User: The target is a fibronectin type-III domain-containing protein from Campylobacterota: MVYGKDPSLPSLGTVRTLPMMSSVGFEWDTIKSDKVHGINVYRKSPDAKDPEGREFRRVGSIGNRYATHFVDTHVKPDRRYVYKFTTFSFGKESAPGTTVEVRTKPTFAPVSFLKAYKAGPTAVKLLWRPHPSDKISSYIIERSVNGGEWRFMAQVEGVLMAEYIDTLVRGGNTYAYRIIAKSYEGIKSKPSQVARITL

The starting antibody Fv, numbered sequentially along each chain, is: VH: QVQLVQSGAEVKKPGASVKVSCETSGYTSDDYLISWVRQAPGHGLEWMGWINHKAGNTNYAQKLQGRVTMTTDTSTSTAYMELRSLRSDDTAVYYCARLADNGNYLAYWGQGTLVTVSS VL: DIQMTQSPSSVSASVGDRVTITCRASQGIYDYLAWFQHKPGKAPKLLIYAASSLQSGVPSRFSGSGSGTDFTLTISSLQPEDFATYYCQQYERDPLTFGQGTRLEIK

Predicted complex (target, then binder):
Amino acid sequence: MVYGKDPSLPSLGTVRTLPMMSSVGFEWDTIKSDKVHGINVYRKSPDAKDPEGREFRRVGSIGNRYATHFVDTHVKPDRRYVYKFTTFSFGKESAPGTTVEVRTKPTFAPVSFLKAYKAGPTAVKLLWRPHPSDKISSYIIERSVNGGEWRFMAQVEGVLMAEYIDTLVRGGNTYAYRIIAKSYEGIKSKPSQVARITL
Amino acid sequence: QVQLVQSGAEVKKPGASVKVSCETSGYTSDDYLISWVRQAPGHGLEWMGWINHKAGNTNYAQKLQGRVTMTTDTSTSTAYMELRSLRSDDTAVYYCARLADNGNYLAYWGQGTLVTVSS
Amino acid sequence: DIQMTQSPSSVSASVGDRVTITCRASQGIYDYLAWFQHKPGKAPKLLIYAASSLQSGVPSRFSGSGSGTDFTLTISSLQPEDFATYYCQQYERDPLTFGQGTRLEIK
């Protein structure tokens, strides 16, 4: 829906922010005007049509003038986002207030102490230290063969399940592995340092 | 301590080949990668590829595919890089370097070998 | 291929100065970034790996920061032996690629 402008609608006042890893919370004081029916939320962010993120796009529309909170859950860790807010009524909206800039928190630290061992003539065993965060639920195992592209191998469930055995290996190849920890909410850590082994 | 010692400078004509050697010492593992990197005069560093010292498998830079051959002699702990069909723009200092065990960054470097290609 | 762009191309500085060199990757490389010092007639020397980890034997005046696409090498108080060319190198994937270099010159 595209809104026309109505200068008689009040702009939204100060917006307070609380950035998280993959969400941003917003809070404002109760709107006093009975002309307002709701709030529109706009965000700049890069996408396929606007790789530089120059244009605002509507990411929220709250049809309740008594609302004082909004959460954007469609953001990535460690990214800068710019938001603006309008009030609306009858298909018209206010001038925006000041823009709000925020940076989301960095993601989880990488898994540490990853090592690869020959478990047999055609088997590689990986061992690592369990991630210290109790928010981690699983590990993604990725592999590169002879410097090739990183490929998904497995998801190992359980923060304490800090091993993986690769039986899809052949002699004469160099295998590289990395581990990506994943939280219950699906947030991924930075990948580990690479463990490399040749059969 | 890890050391890489390369063969001496070479002067070649266009169309010839050059083979640079890199002898490694000071490490007990026999399972490591040797990368080759070159630097033409006035230019930055360019990765050429790697070879696994023990198994002999390779990964070459696409730009050099078909002109470069990397080999090893495990009995002498020596890696070789041969570049064929030399052109004047192949004039460079050629380095061998050993990748770190915990990643593909170049932790240890040879002293470099100047290869000059001129008519 | 991942392109690495360094800035500036050269810096004139005096002993004791603080110098910052930046490196930008054409796509995300996480922390898979190394910094090297290169002096004429010598082999490149590893300073920093994993974006911020100091290599053993490298003076603590060198530090690295950044993640993703934007990275920085900082020399906190230049010494005479620090005048050299500095390169970043990504190692997220082959082909390994280097920045074009930043030449640090005496003022």

Model: All structures and binding effects here are model predictions, so experiments might show something different.

User: What happens on mutating heavy-chain leucine 99 to asparagine and glycine 103 to leucine?

Model: In CDR-H3, Leu99 grazes target Arg196, and the Gly103 backbone hydrogen-bonds to it. Predicted binding is greatly reduced from the starting design, our reference. No reliable pose emerges. Glycine permits backbone shapes that leucine disfavors, so the loop may be distorted, though a polar residue at 99 could also unsettle it.

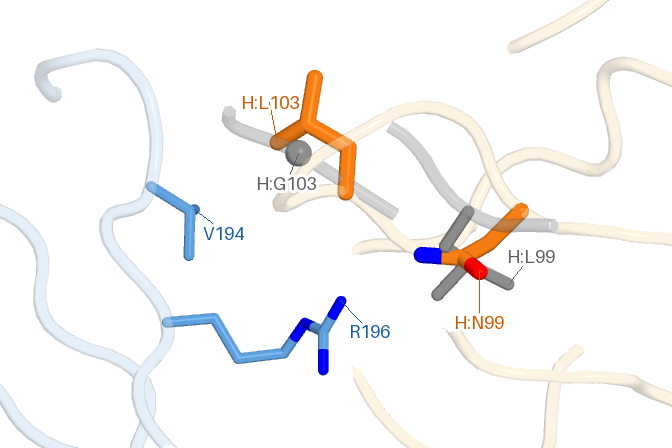
Heavy-chain leucine 99 to asparagine and glycine 103 to leucine near target Val194 and Arg196, with old side chains gray, new ones orange and target residues blue. Throughout, dashed lines are the polar contacts of just the one model drawn; the text follows the consensus of the predictions, so the two can differ.

User: How about heavy-chain asparagine 57 to aspartate with light-chain tyrosine 32 to tryptophan?

Model: Asn57, in CDR-H2, hydrogen-bonds to target Asn146 and Thr174. Tyr32, in CDR-L1, rests against target Pro191 and Val194 and hydrogen-bonds to the Ser192 backbone. The predicted effect is strongly negative, leaving the antibody's placement uncertain. Aspartate lacks the amide's hydrogen-bond donor and tryptophan lacks the hydroxyl, so either could break a polar link.

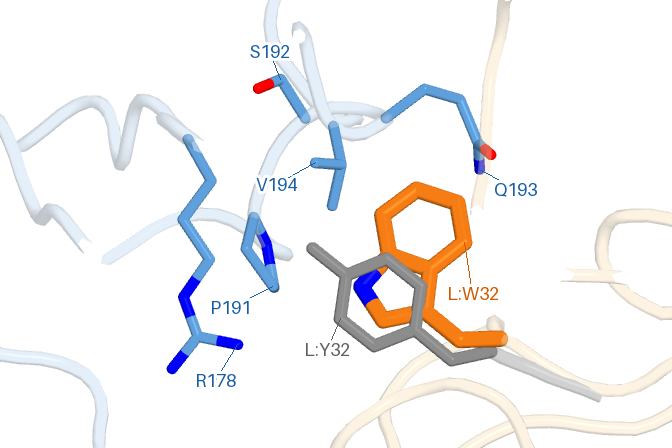
Light-chain tyrosine 32 to tryptophan, overlaid on the reference pose near target Pro191, Ser192 and Val194.

User: And heavy-chain alanine 100 to tryptophan plus asparagine 102 to isoleucine?

Model: The Ala100 backbone hydrogen-bonds to target Arg196, while Asn102 brushes target Gln193 and Val194. This mutant's predicted binding is sharply reduced, with no dependable complex. A backbone contact requires a close approach, which bulkier side chains may obstruct.

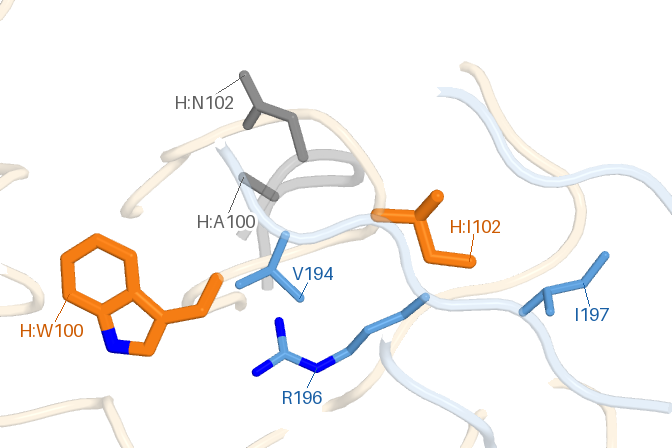
Heavy-chain alanine 100 to tryptophan and asparagine 102 to isoleucine beside target Val194, Arg196 and Ile197.

User: What about heavy-chain leucine 33 to glutamine and asparagine 52 to leucine?

Model: Leu33, in CDR-H1, lies against target Arg196. Asn52, in CDR-H2, touches and hydrogen-bonds to target Thr198. The pair has a large negative predicted effect, and its binding mode is unresolved. Glutamine may be a poorer partner for the arginine's hydrocarbon stem, and leucine offers no polar group to the threonine's hydroxyl.

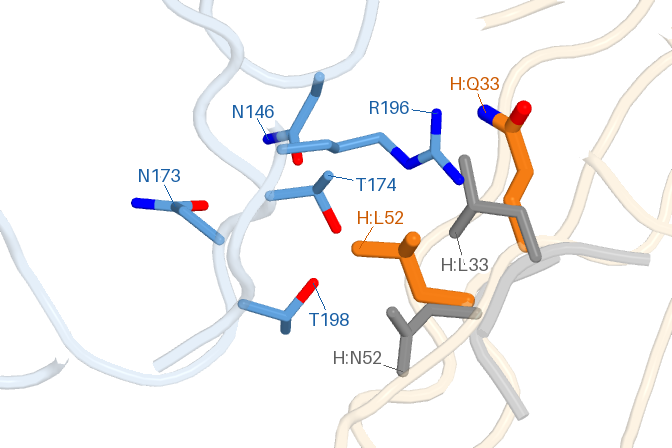
Heavy-chain leucine 33 to glutamine and asparagine 52 to leucine, superimposed on the reference pose near target Arg196 and Thr198.

User: Suppose we mutate heavy-chain aspartate 31 to tyrosine and asparagine 52 to tyrosine?

Model: Both contact target Thr198, with Asp31 of CDR-H1 hydrogen-bonding to its backbone as well as its side chain. Predicted binding is much reduced, and the antibody cannot be placed with confidence. Two large rings may crowd the threonine, and tyrosine is unlikely to reproduce aspartate's short-range bonding.

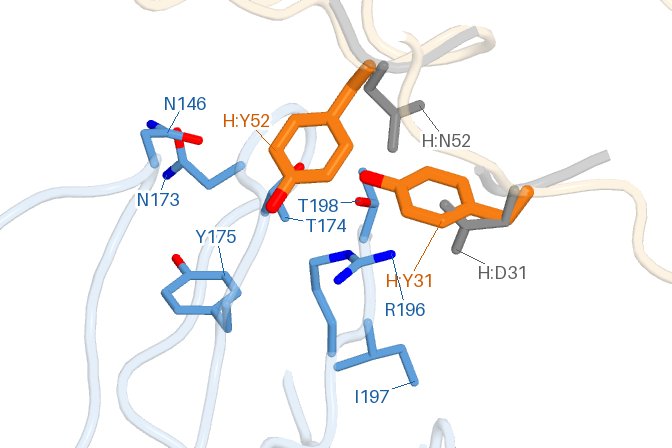
Heavy-chain aspartate 31 to tyrosine and asparagine 52 to tyrosine, laid over the reference pose around target Thr198.

User: What do heavy-chain alanine 100 to proline and light-chain tyrosine 32 to threonine do?

Model: Ala100 bonds through its backbone to target Arg196, and Tyr32 covers target Pro191 and Val194 while bonding to Ser192. Together the mutations have a strongly negative predicted effect, with no trustworthy pose. Proline restricts the backbone and removes its NH, while threonine is probably too short to replace the ring and its hydroxyl.

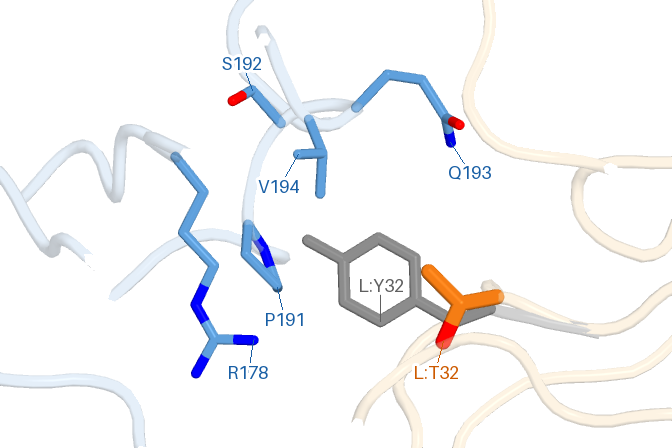
Light-chain tyrosine 32 to threonine, placed on the reference pose by target Pro191, Ser192 and Val194.

User: How does heavy-chain aspartate 31 to glutamate fare with light-chain glutamate 92 to threonine?

Model: Asp31 hydrogen-bonds to target Thr198. Glu92, in CDR-L3, forms a salt bridge with target Arg178, and its backbone bonds to target Trp150. Predicted binding is heavily reduced, and the contacts cannot be read reliably. Threonine cannot make that salt bridge, a plausible cause, but glutamate's extra length at 31 could also misplace the carboxylate.

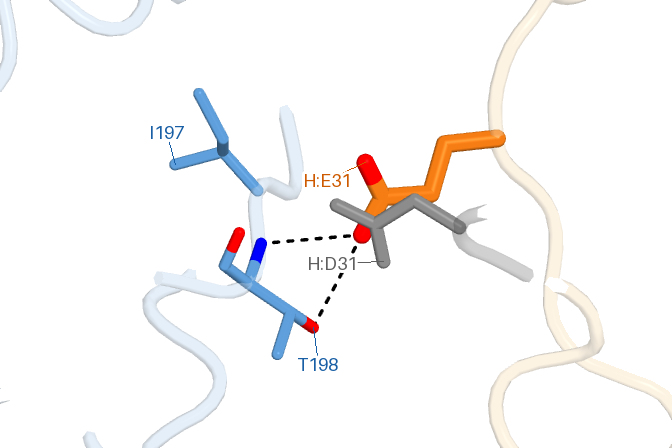
Heavy-chain aspartate 31 to glutamate next to target Ile197 and Thr198.

User: What about heavy-chain asparagine 52 to histidine with light-chain tyrosine 30 to phenylalanine?

Model: Asn52 touches and hydrogen-bonds to target Thr198, and Tyr30, in CDR-L1, sits against target Pro191. Predicted binding is improved, so this mutant becomes the reference. His52 stays against Thr198 without the hydrogen bond, and Phe30 keeps the proline contact. Elsewhere, heavy-chain Trp50 gains packing on target Thr174, and heavy-chain Asn102 on target Gln193.

The hydrogen bond at 52 thus appears dispensable. Histidine's compact, polar ring may seat the loop more snugly, although the gain could come from either mutation.

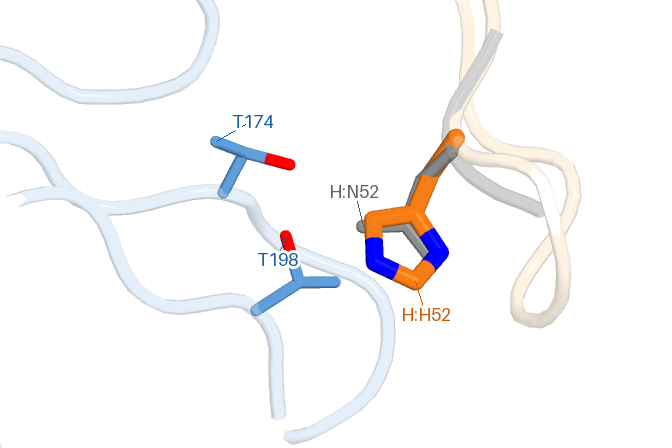
Heavy-chain asparagine 52 to histidine beside target Thr174 and Thr198.

User: And heavy-chain alanine 55 to valine with light-chain aspartate 94 to glutamate?

Model: Ala55, in CDR-H2, only skims target Thr198, while Asp94, in CDR-L3, leans on target Gly147. The predicted effect is positive, and both mutations join the reference. Val55 now packs against target Gly172 and Thr198, and Glu94 still meets Gly147, although the heavy-chain Gly103 backbone loses its bond to target Arg196. Valine's added methyl groups plausibly fill spare room beside the glycine, but its contribution is not separated from glutamate's.

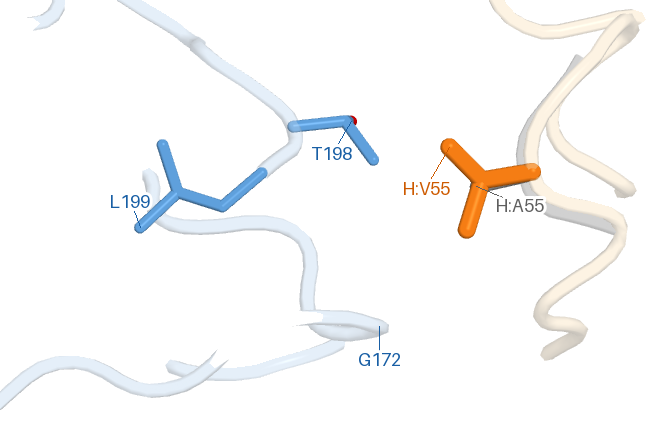
Heavy-chain alanine 55 to valine near target Gly172, Thr198 and Leu199.

User: What follows from heavy-chain aspartate 31 to valine and light-chain phenylalanine 30 to tyrosine?

Model: In the current reference, Asp31 hydrogen-bonds to the backbone of target Thr198, and Phe30 lies on target Pro191. Predicted binding is greatly reduced, without a credible pose. Valine's side chain cannot accept that hydrogen bond, which makes it the likelier cause, since tyrosine at 30 is accommodated in the starting design.

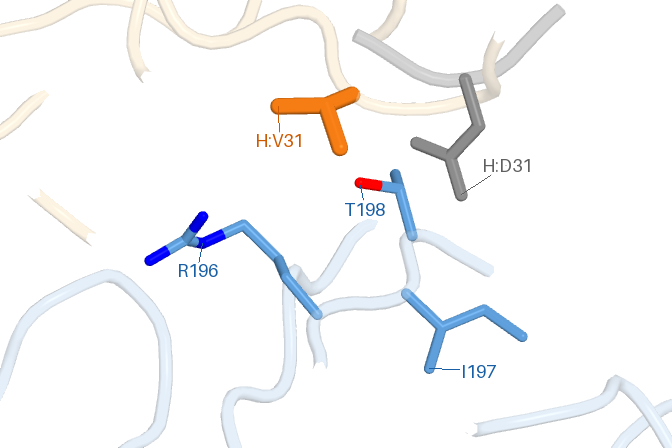
Heavy-chain aspartate 31 to valine alongside target Arg196, Ile197 and Thr198.

User: How about heavy-chain aspartate 31 to leucine and asparagine 57 to arginine?

Model: Asp31 bonds to the target's Thr198 backbone, while Asn57 bonds to target Asn146 and Thr174 and now also touches Gly172. The predicted effect is negative and large, and no clear docking arrangement appears. Leucine matches aspartate's shape without its polarity, and arginine may be too long for the space asparagine occupies.

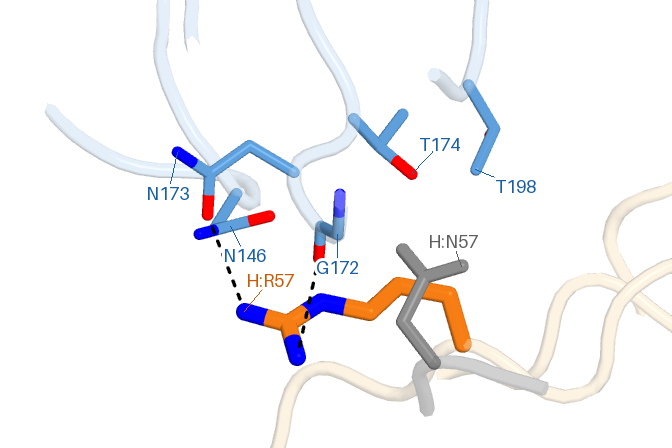
Heavy-chain asparagine 57 to arginine among target Asn146, Gly172 and Thr174.

User: What if we mutate light-chain phenylalanine 30 to tyrosine and alanine 50 to arginine?

Model: Phe30 contacts target Pro191, and Ala50, in CDR-L2, just reaches target Gln193. Here predicted binding is sharply reduced. Tyr30 keeps the proline contact and Arg50 only grazes target Pro110 and Gln193, but the pose shifts. Heavy-chain Asn102 loses its packing on Gln193 and its backbone-to-backbone bond with target Val194. The long arginine may push the antibody out of position, though the restored hydroxyl could contribute.

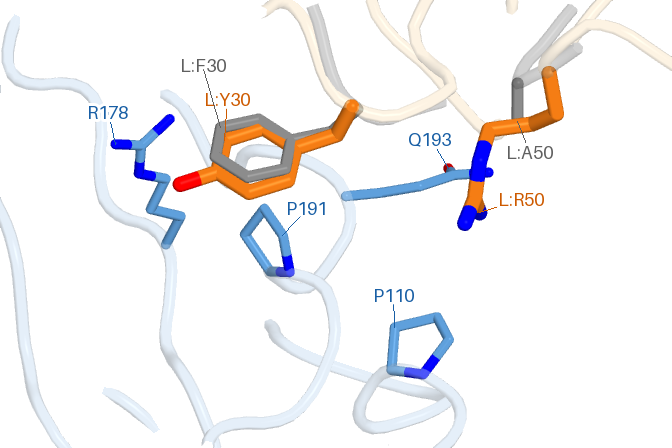
Light-chain phenylalanine 30 to tyrosine and alanine 50 to arginine near target Pro110, Pro191 and Gln193.

User: And heavy-chain histidine 52 to methionine with light-chain aspartate 31 to threonine?

Model: His52 rests on target Thr198. Light-chain Asp31, in CDR-L1, packs against target Lys190 and forms a salt bridge with it. This combination has a strongly negative predicted effect and yields no convincing complex. Threonine removes the charge pairing, and flexible, nonpolar methionine may suit Thr198 less well than a compact polar residue.

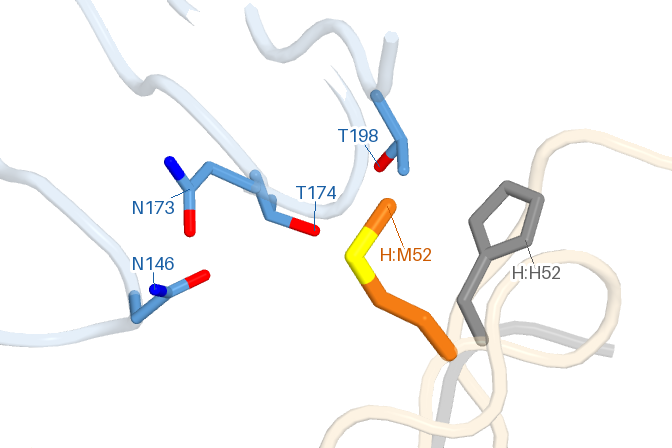
Heavy-chain histidine 52 to methionine, overlaid on the reference pose near target Thr174 and Thr198.

User: What comes of heavy-chain tryptophan 50 to tyrosine and light-chain glutamate 94 to aspartate?

Model: Trp50, in CDR-H2, spans target Asn146 and Thr174, and Glu94 touches target Gly147. Predicted binding is much reduced, with the pose left in doubt. Because aspartate at 94 is present in earlier references, suspicion falls more on tyrosine, whose smaller ring may not cover the same surface.

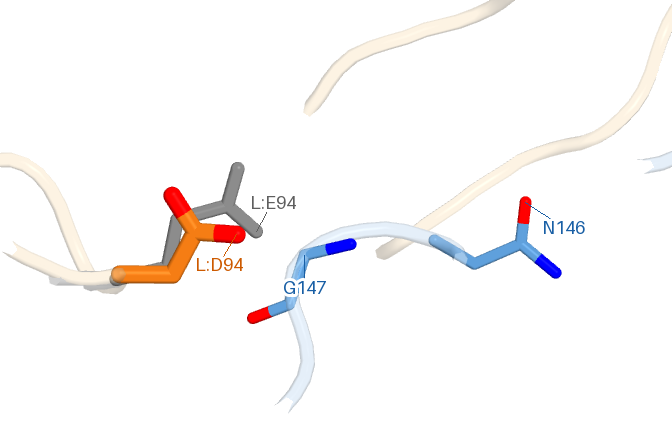
Light-chain glutamate 94 to aspartate, superimposed on the reference pose beside target Asn146 and Gly147.

User: What about heavy-chain asparagine 57 to serine with light-chain alanine 50 to threonine?

Model: Asn57 links target Asn146 and Thr174 by hydrogen bonds and touches Gly172, while Ala50 makes slight contact with target Gln193. The predicted effect is strongly negative, and the antibody's position is uncertain. Serine may be too short to bridge those partners, and branched threonine may crowd a spot that suits alanine.

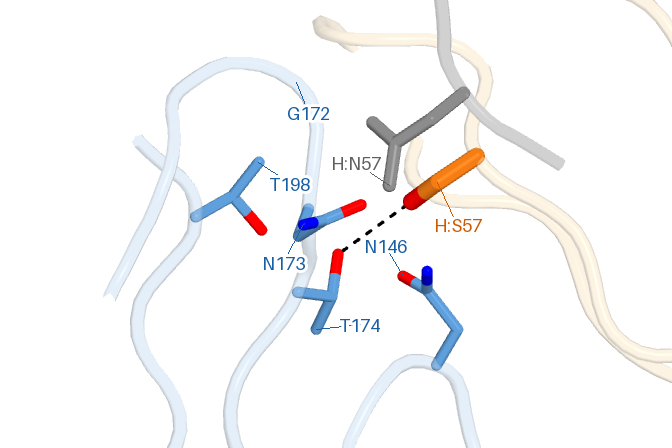
Heavy-chain asparagine 57 to serine near target Asn146, Gly172 and Thr174.

User: Which design is best overall?

Model: It is the reference carrying heavy-chain His52 and Val55 with light-chain Phe30 and Glu94. Its predicted binding is greatly improved over the start, and its modelled interface is moderately confident.

Its sequence is: VH: QVQLVQSGAEVKKPGASVKVSCETSGYTSDDYLISWVRQAPGHGLEWMGWIHHKVGNTNYAQKLQGRVTMTTDTSTSTAYMELRSLRSDDTAVYYCARLADNGNYLAYWGQGTLVTVSS VL: DIQMTQSPSSVSASVGDRVTITCRASQGIFDYLAWFQHKPGKAPKLLIYAASSLQSGVPSRFSGSGSGTDFTLTISSLQPEDFATYYCQQYEREPLTFGQGTRLEIK

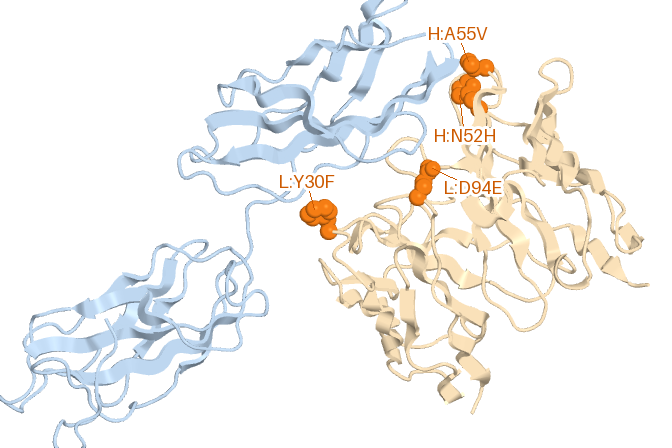
The whole final complex, with the target pale blue, the antibody pale orange and side chains that differ from the start shown as orange spheres.

User: What does this target want from a binder?

Model: The predictions favor compact, closely fitted residues around target Thr198: on the heavy chain, a short hydrogen-bond acceptor at Asp31, a small polar ring at His52 and modest hydrophobic bulk at Val55. Target Asn146 and Thr174 suit the broad ring of heavy-chain Trp50 and the amide of Asn57. Along target Gln193 to Arg196, the favored heavy chain keeps Leu33 for packing, with Ala100 and Asn102 making backbone hydrogen bonds.

On the light chain, the predictions favor aromatic Phe30 and Tyr32 against target Pro191, with Tyr32 also bonding to the Ser192 backbone. Acidic Asp31 and Glu92 pair with target Lys190 and Arg178 respectively, and Glu94 rests on target Gly147.

They disfavor removing those charges, replacing heavy-chain Asp31 or Asn57, putting bulk or proline into CDR-H3, and enlarging light-chain Ala50. Since every mutant changes two positions, each individual preference remains an inference.